# Reworking a nanobody against a Streptomyces ANTAR protein

The target is an ANTAR domain-containing protein from Streptomyces.

Target sequence: MTQHEEPAEKIEELQAEVAQLRQALASHAVVDQAIGVVIALSGLTPERGWEVLRTVSQHTNIKLRDVARHVVRWPDAGSLPTDIRRALRRALVEARAVHGGRSLVDPDQRCRGRDGALSGKTE

Starting nanobody, numbered sequentially rather than by an antibody scheme: QLQLVESGGGLVQAGGSMRLSCAASGFNDDWDFGWHRQAPGKQRELVAKIILLLTIYDDSVKGRFTISRDNTKNTVYLQMNSLKVEDTAVYYCAASRTESSRTYTYWGQGTQVTVSS

Here is the predicted structure of the unmutated complex.
Amino acid sequence: MTQHEEPAEKIEELQAEVAQLRQALASHAVVDQAIGVVIALSGLTPERGWEVLRTVSQHTNIKLRDVARHVVRWPDAGSLPTDIRRALRRALVEARAVHGGRSLVDPDQRCRGRDGALSGKTE
Amino acid sequence: QLQLVESGGGLVQAGGSMRLSCAASGFNDDWDFGWHRQAPGKQRELVAKIILLLTIYDDSVKGRFTISRDNTKNTVYLQMNSLKVEDTAVYYCAASRTESSRTYTYWGQGTQVTVSS
């Protein structure tokens, strides 16, 4: 009767785990590459670059990984699909304005003078 | 009404500089802009393109030409330095946008650039 640890079963488990980790790393890599493209072109911080990509994904309803693939190919392809391009332009404009343009941009404040609370909120 | 109007072309000696302008009207923010050129007997070729923050140049003009855009004037520029005789061509402003499987391109009328030795 076998009471042995099945080395083949352990190897299968480890191989499945390695495959899952490799897939996770690959997904992370393309998003990280896309962040790199955004910050290289825009001068944003990595956190802001990630937020730009997330916003594009949210507004286009395209998965973040797929947005990232388009952005990574962008310098070589010389184009972006119009929906991604439009969302990217808007996200970049907003991210750069918040970074350095507070005195030039004042939010609509129909209630701001009365509330005061708006001064502490983030958008 | 979409319109592209180039200006700034003419005759220049080799080694000289020239700036082309392209006044764009009727184009919203979905359009990318670029410059192409066509020498006699040759096919029209891309010179430079600007896509949001990304600029792309043909290898033959890198380091000598600079594309830029002034959104407040709706104008696209091509600064051409260290001009060579082989830069002689008709230069066309182009506006393009890519939707799904189609690219739409509008062309200006072109402006002649002649570089004499």

All structures and binding effects here are computed, not measured.

## 1. Position 54

Changing the binder's leucine 54 to valine, in the CDR2 loop, is predicted to weaken binding. Leu54 rests against the target's Leu41, Trp74 and Pro75. Valine is shorter and branches closer to the backbone, which may suit this loop poorly, but the variant cannot be placed reliably enough to tell.

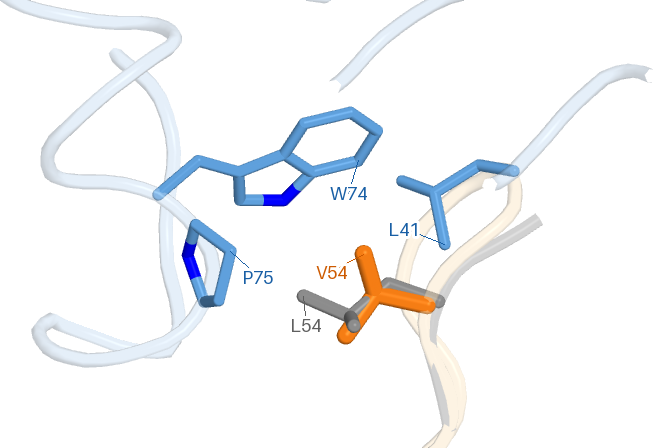
Leucine 54 (gray) to valine (orange), overlaid on the earlier pose, with target Leu41, Trp74 and Pro75 in blue. In every panel, a dashed line is a polar contact in that particular model; some don't hold up in repeat predictions, and the text doesn't count them.

## 2. Position 98

Replacing threonine 98 with asparagine, in CDR3, leaves predicted binding about the same. Both residues hydrogen-bond through their backbone to the target's Thr82. Asparagine adds a bond to target Ser79 as the binder shifts, but to no clear benefit, so the starting design remains the running best.

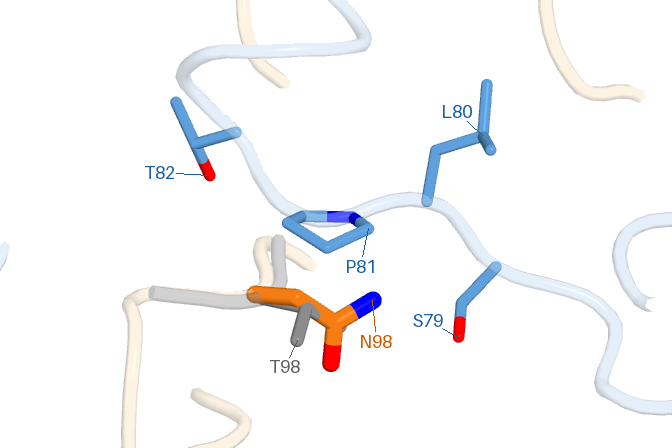
Threonine 98 to asparagine in the new pose, beside target Ser79, Leu80, Pro81 and Thr82.

## 3. Position 31

The calculation is indifferent to changing tryptophan 31 to phenylalanine in CDR1. The contact here is a hydrogen bond from the binder's backbone to the target's Arg85, and it survives with the smaller ring. The replacement is not kept.

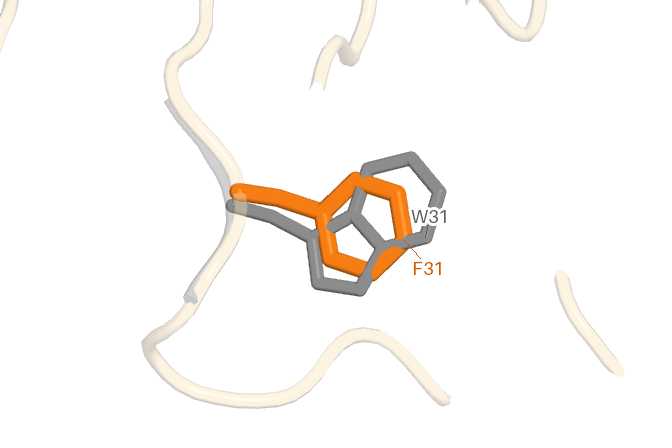
Tryptophan 31 to phenylalanine, with no target residue near enough to show.

## 4. Position 51

With isoleucine 51 changed to leucine in CDR2, the variant is predicted to bind more tightly. Ile51 touches the target's Trp74 and Gly78, whereas Leu51 keeps only Trp74. As the binder resettles, its Asp32 gains packing and a hydrogen bond with that tryptophan, and its Lys49 switches from the backbone of target Gly78 to that of Pro75.

Moving the side chain's branch point seems to improve the fit around Trp74, despite some lost packing at binder positions 53 and 54. This variant becomes the running best.

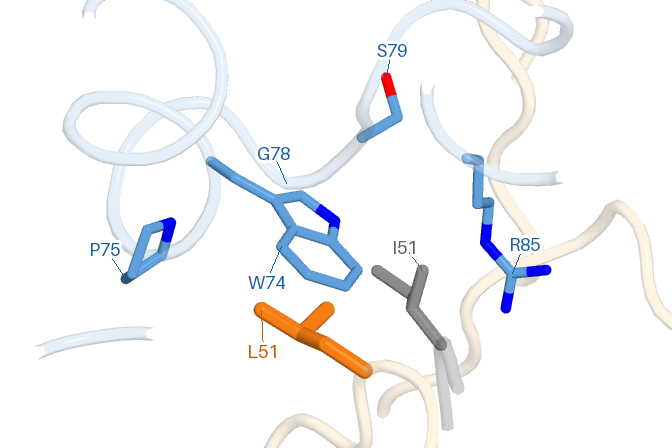
Isoleucine 51 to leucine, near target Trp74, Pro75, Gly78, Ser79 and Arg85.

## 5. Positions 51, 96 and 98

Leucine 51 to valine, serine 96 to valine and threonine 98 to serine together come out far behind in the prediction. Val51 still reaches the target's Trp74, but the binder's Asp32 and Lys49 lose the contacts they had just gained. In CDR3, Val96 makes no lasting contact, and Ser98 gives up Thr98's bond to target Ser79 and its packing against Pro81. Either loop could account for the drop.

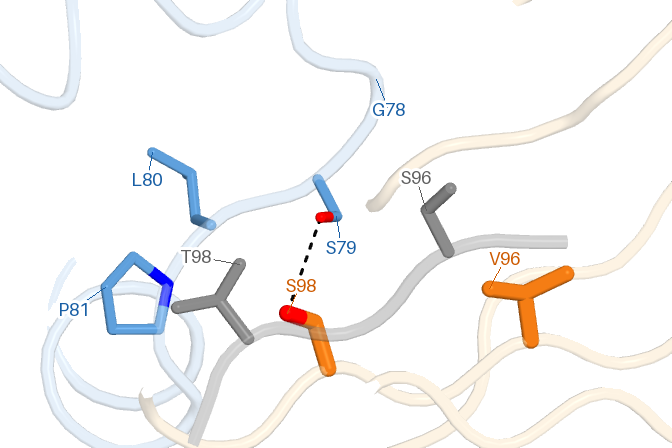
Threonine 98 to serine and serine 96 to valine, beside target Gly78 through Pro81.

## 6. Positions 54 and 98

Pairing leucine 54 to glycine with threonine 98 to asparagine makes little difference to predicted binding. Glycine gives up most of the packing against the target's Ala40 and Leu41, but neighboring binder Leu53 gains target Val38, Trp74 and a backbone hydrogen bond with Ser42. The binder's Asn98 lies along target Ser79 through Pro81, while its Asp29 loses a salt bridge to target Arg89. Gains and losses appear to cancel, and neither replacement is kept.

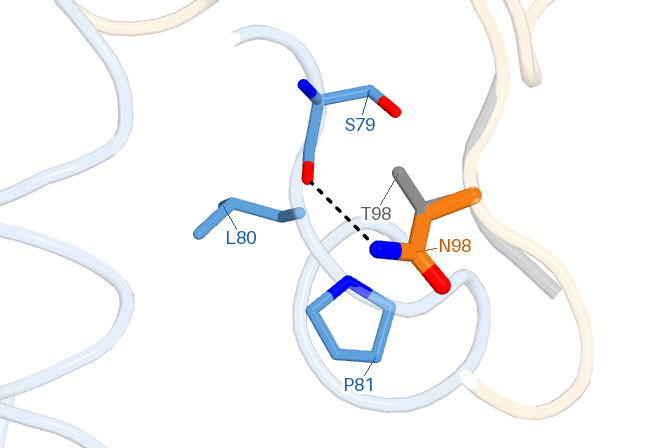
Threonine 98 to asparagine in the new pose, with target Ser79, Leu80 and Pro81.

## 7. Positions 33, 97 and 103

Phenylalanine 33 to methionine, arginine 97 to leucine and threonine 103 to serine are jointly disfavored by the calculation. In CDR3, Leu97 removes a positive charge near the target's Arg86 but trades a hydrogen bond to Thr82 for packing. Binder positions 33 and 103 have little or no target contact before or after. The binder's Trp31 and Lys49 also lose hydrogen bonds, so lost polar contacts may outweigh the relief from repulsion.

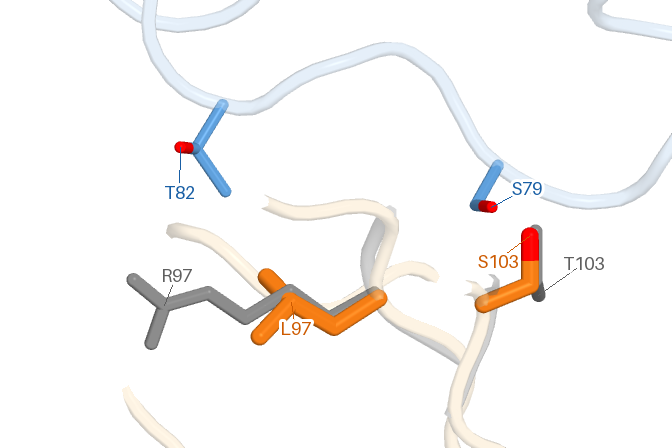
Arginine 97 to leucine and threonine 103 to serine in the new pose, near target Ser79 and Thr82.

## 8. Positions 52, 53 and 103

After changing leucine 52 to phenylalanine, leucine 53 to isoleucine and threonine 103 to serine, predicted binding is weaker. Phe52 exchanges the target's Leu41 for Leu92, Ile53 settles against target Leu41 and Trp74, and Ser103 has no steady partner. As in variant 5, binder Asp32 lets go of target Trp74 and binder Lys49 of Pro75, suggesting that the reshaped CDR2 disturbs a useful arrangement.

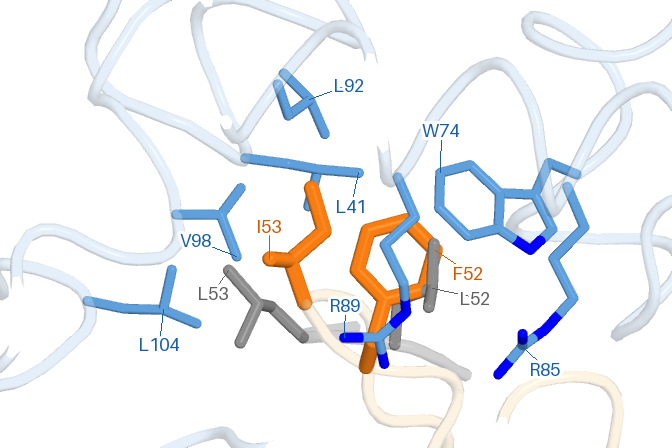
Leucine 52 to phenylalanine and leucine 53 to isoleucine in the new pose, with target residues including Leu41, Trp74 and Leu92.

## 9. Position 98

Threonine 98 to asparagine, now alone on the Leu51 design, comes out about level in the prediction. Asparagine preserves the bonds to the target's Ser79 and Thr82 and extends its packing to Ser79 and Leu80. Binder Thr103 also gains a bond to that serine. The extra contacts bring no clear advantage, and the running best stands.

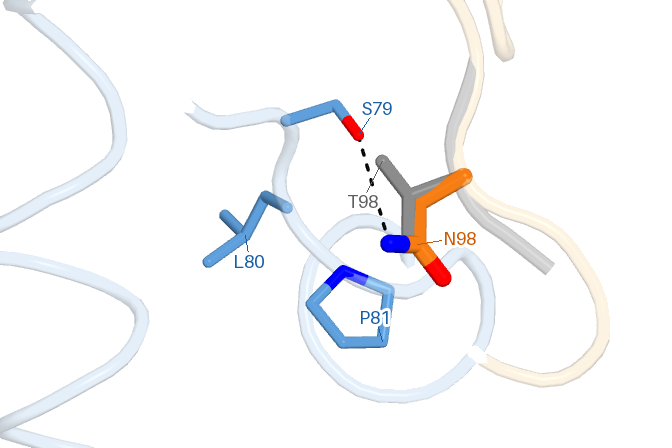
Threonine 98 to asparagine in the new pose, alongside target Ser79, Leu80 and Pro81.

## 10. Positions 31, 54 and 56

Combining tryptophan 31 to glutamate, leucine 54 to glycine and isoleucine 56 to valine is predicted to stabilize the complex. Glu31 keeps the backbone bond to the target's Arg85, and its negative charge may suit that arginine-rich helix. Gly54 only grazes target Leu41, while Val56 now touches Leu41 as well as Pro75.

Binder Leu53 again gains target Val38 and the Ser42 backbone bond, as in variant 6, hinting that a flexible glycine lets the loop settle differently. No single replacement can be credited, and all three enter the running best.

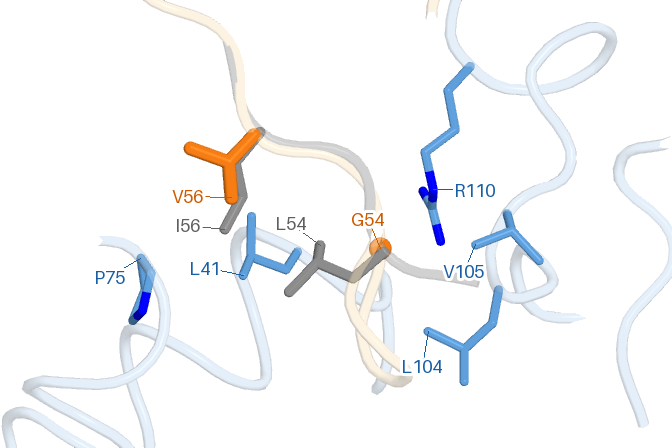
Leucine 54 to glycine and isoleucine 56 to valine in the new pose, with target residues including Leu41 and Pro75.

## 11. Position 98

On this running best, threonine 98 to asparagine is predicted to bind much more weakly. Thr98 hydrogen-bonds to the target's Ser79 and Thr82 and leans on Pro81. The variant has no dependable modelled pose, so contacts cannot explain why a previously neutral replacement is now costly.

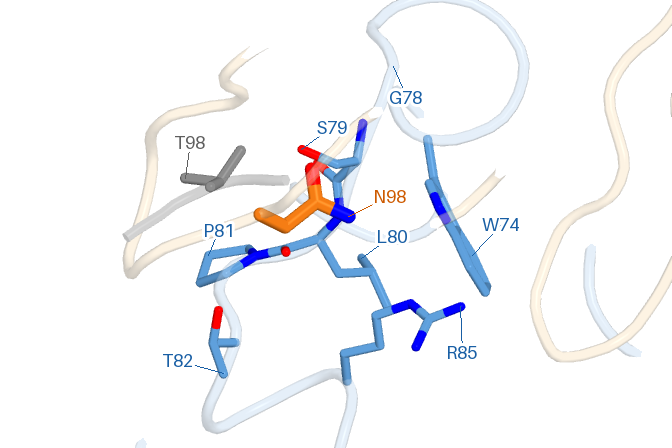
Threonine 98 to asparagine on the earlier pose, with target residues including Ser79, Pro81 and Thr82.

## 12. Positions 98 and 103

Threonine 98 to asparagine plus threonine 103 to serine is strongly disfavored by the calculation. Thr103 only brushes the target's Ser79, and trimming it to serine does not rescue Asn98. The binder's placement is again too uncertain to read new contacts.

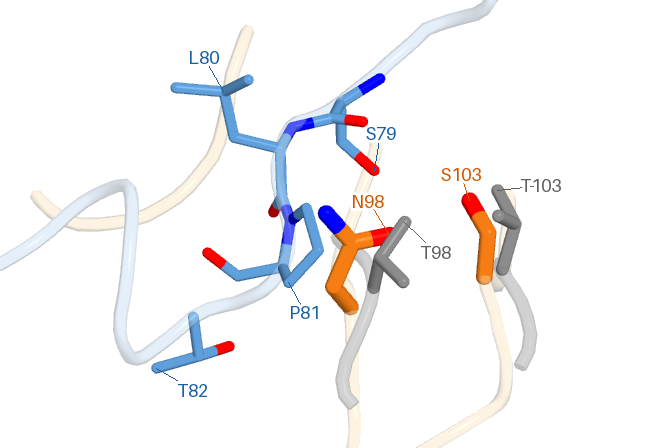
Threonine 98 to asparagine and threonine 103 to serine on the earlier pose, beside target Ser79 through Thr82.

## 13. Position 54

Changing glycine 54 to asparagine is predicted to destabilize the complex greatly. Gly54 sits at the edge of the target's Leu41. A polar side chain may be unwelcome beside that hydrophobic surface, or may restrict the loop, though without a trustworthy pose both ideas are conjecture.

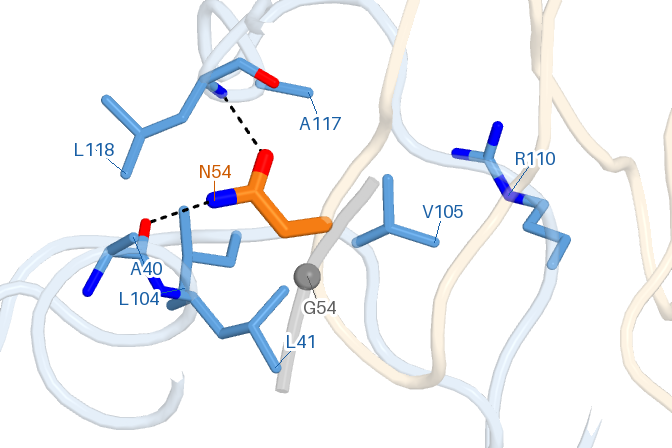
Glycine 54 to asparagine, with target residues including Ala40 and Leu41.

## 14. Positions 28 and 98

Asparagine 28 to threonine, together with threonine 98 to asparagine, falls far behind in the prediction. Position 28, in CDR1, has no steady target contact either way. Asn98 merely grazes the target's Thr82, losing threonine's hydrogen bonds, and CDR2 loses its bonds to target Ser42 and Trp74. Given variant 11, Asn98 is the likelier cause.

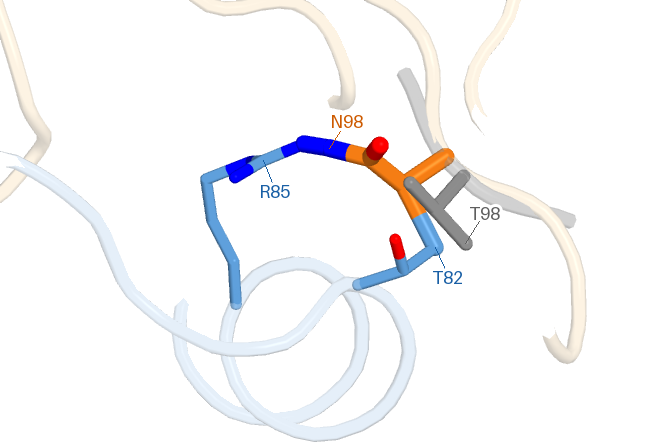
Threonine 98 to asparagine in the new pose, near target Thr82 and Arg85.

## 15. Position 53

The leucine 53 to valine variant is predicted to bind more weakly. Leu53 spans the target's Val38, Leu41, Ser42, Trp74 and Leu92. Valine loses Val38, Trp74 and the backbone bond with Ser42, so it is probably too short to fill this hydrophobic patch. Leucine stays.

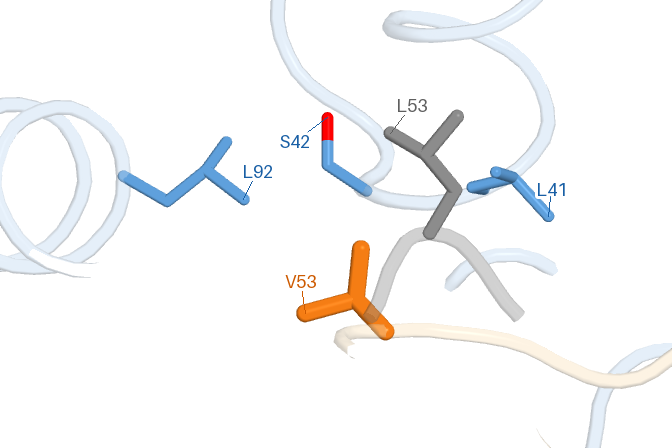
Leucine 53 to valine in the new pose, against target Leu41, Ser42 and Leu92.

## 16. Positions 98 and 104

Threonine 98 to asparagine with tyrosine 104 to glutamate comes out ahead in the prediction. Asn98 gives up the target's Thr82 but bonds to Ser79 and lies against Leu80 and Pro81. Binder Thr103 now hydrogen-bonds to both the backbone and side chain of that serine.

Since Asn98 alone fares badly on the same design, Glu104 makes the difference in this pairing, although neither it nor Tyr104 steadily touches the target. It may act through CDR3's shape or the binder's overall charge. Both replacements join the running best.

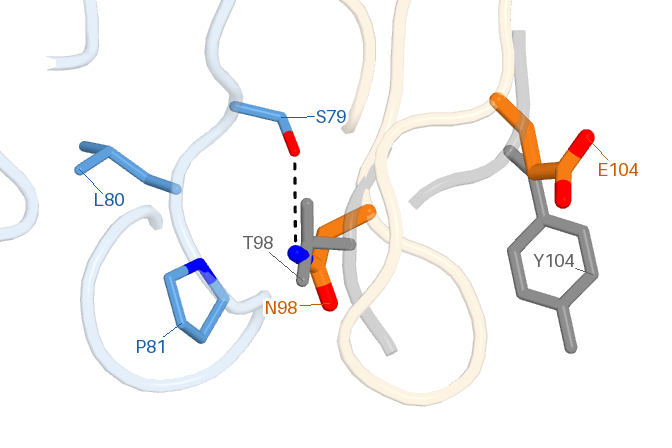
Threonine 98 to asparagine and tyrosine 104 to glutamate, with target Ser79, Leu80 and Pro81.

## 17. Positions 52 and 103

With leucine 52 to phenylalanine and threonine 103 to serine, predicted binding is far weaker. Phe52 keeps leucine's packing partners but loses a backbone bond to the target's Arg96, and binder Leu53 loses target Val38 and the Ser42 bond. Ser103 retains only the side-chain bond to target Ser79. The bulkier ring, the missing methyl group or both could be responsible, and neither replacement is kept.

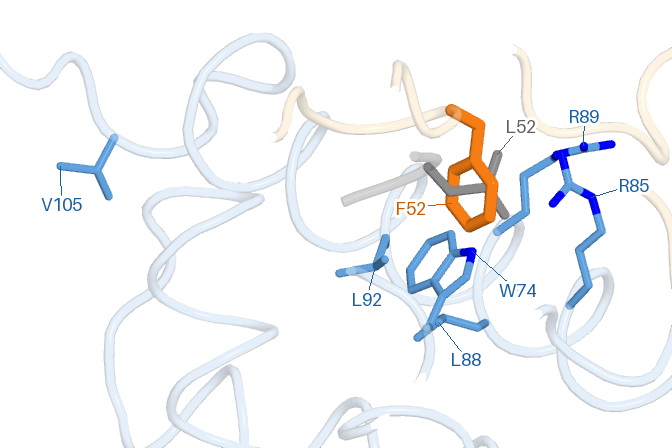
Leucine 52 to phenylalanine, with target residues including Trp74, Arg85, Leu88 and Arg89.

## The final design and what the predictions favor

Variant 16 is the overall best, far ahead of the start in the prediction. It carries the new residues Glu31, Leu51, Gly54, Val56, Asn98 and Glu104.

Final sequence: QLQLVESGGGLVQAGGSMRLSCAASGFNDDEDFGWHRQAPGKQRELVAKILLLGTVYDDSVKGRFTISRDNTKNTVYLQMNSLKVEDTAVYYCAASRNESSRTETYWGQGTQVTVSS

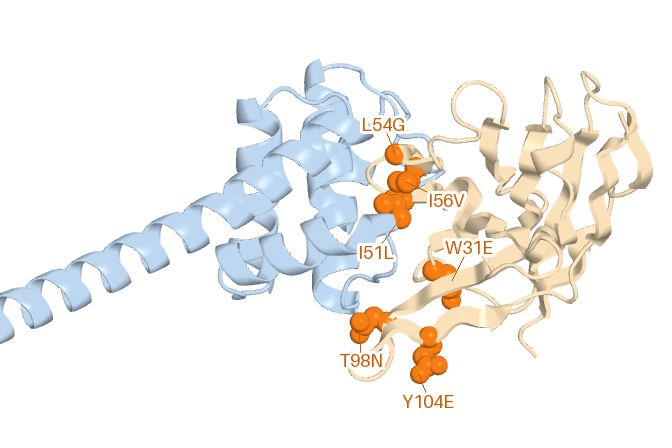
The final complex, with the target pale blue, the binder pale orange and the changed side chains as orange spheres.

The predictions favor an aliphatic CDR2, with leucines at 51, 52 and 53 covering the target's hydrophobic surface around Leu41, Trp74 and Leu88, accompanied by Gly54 and Val56. The favored designs also have an acidic CDR1, where Asp30 and Asp32 pair with target Arg86 and Arg85, and Asp32 also engages Trp74. In CDR3, small polar side chains at 98 and 103 hydrogen-bond to target Ser79.

The calculation argues against valine at binder positions 53 or 54 and asparagine at 54. Phenylalanine at 52 and serine at 103 appear only in disfavored combinations, so the case against each is less direct. Asn98 depends on its surroundings: once Glu31, Gly54 and Val56 are present, it is favored only alongside Glu104.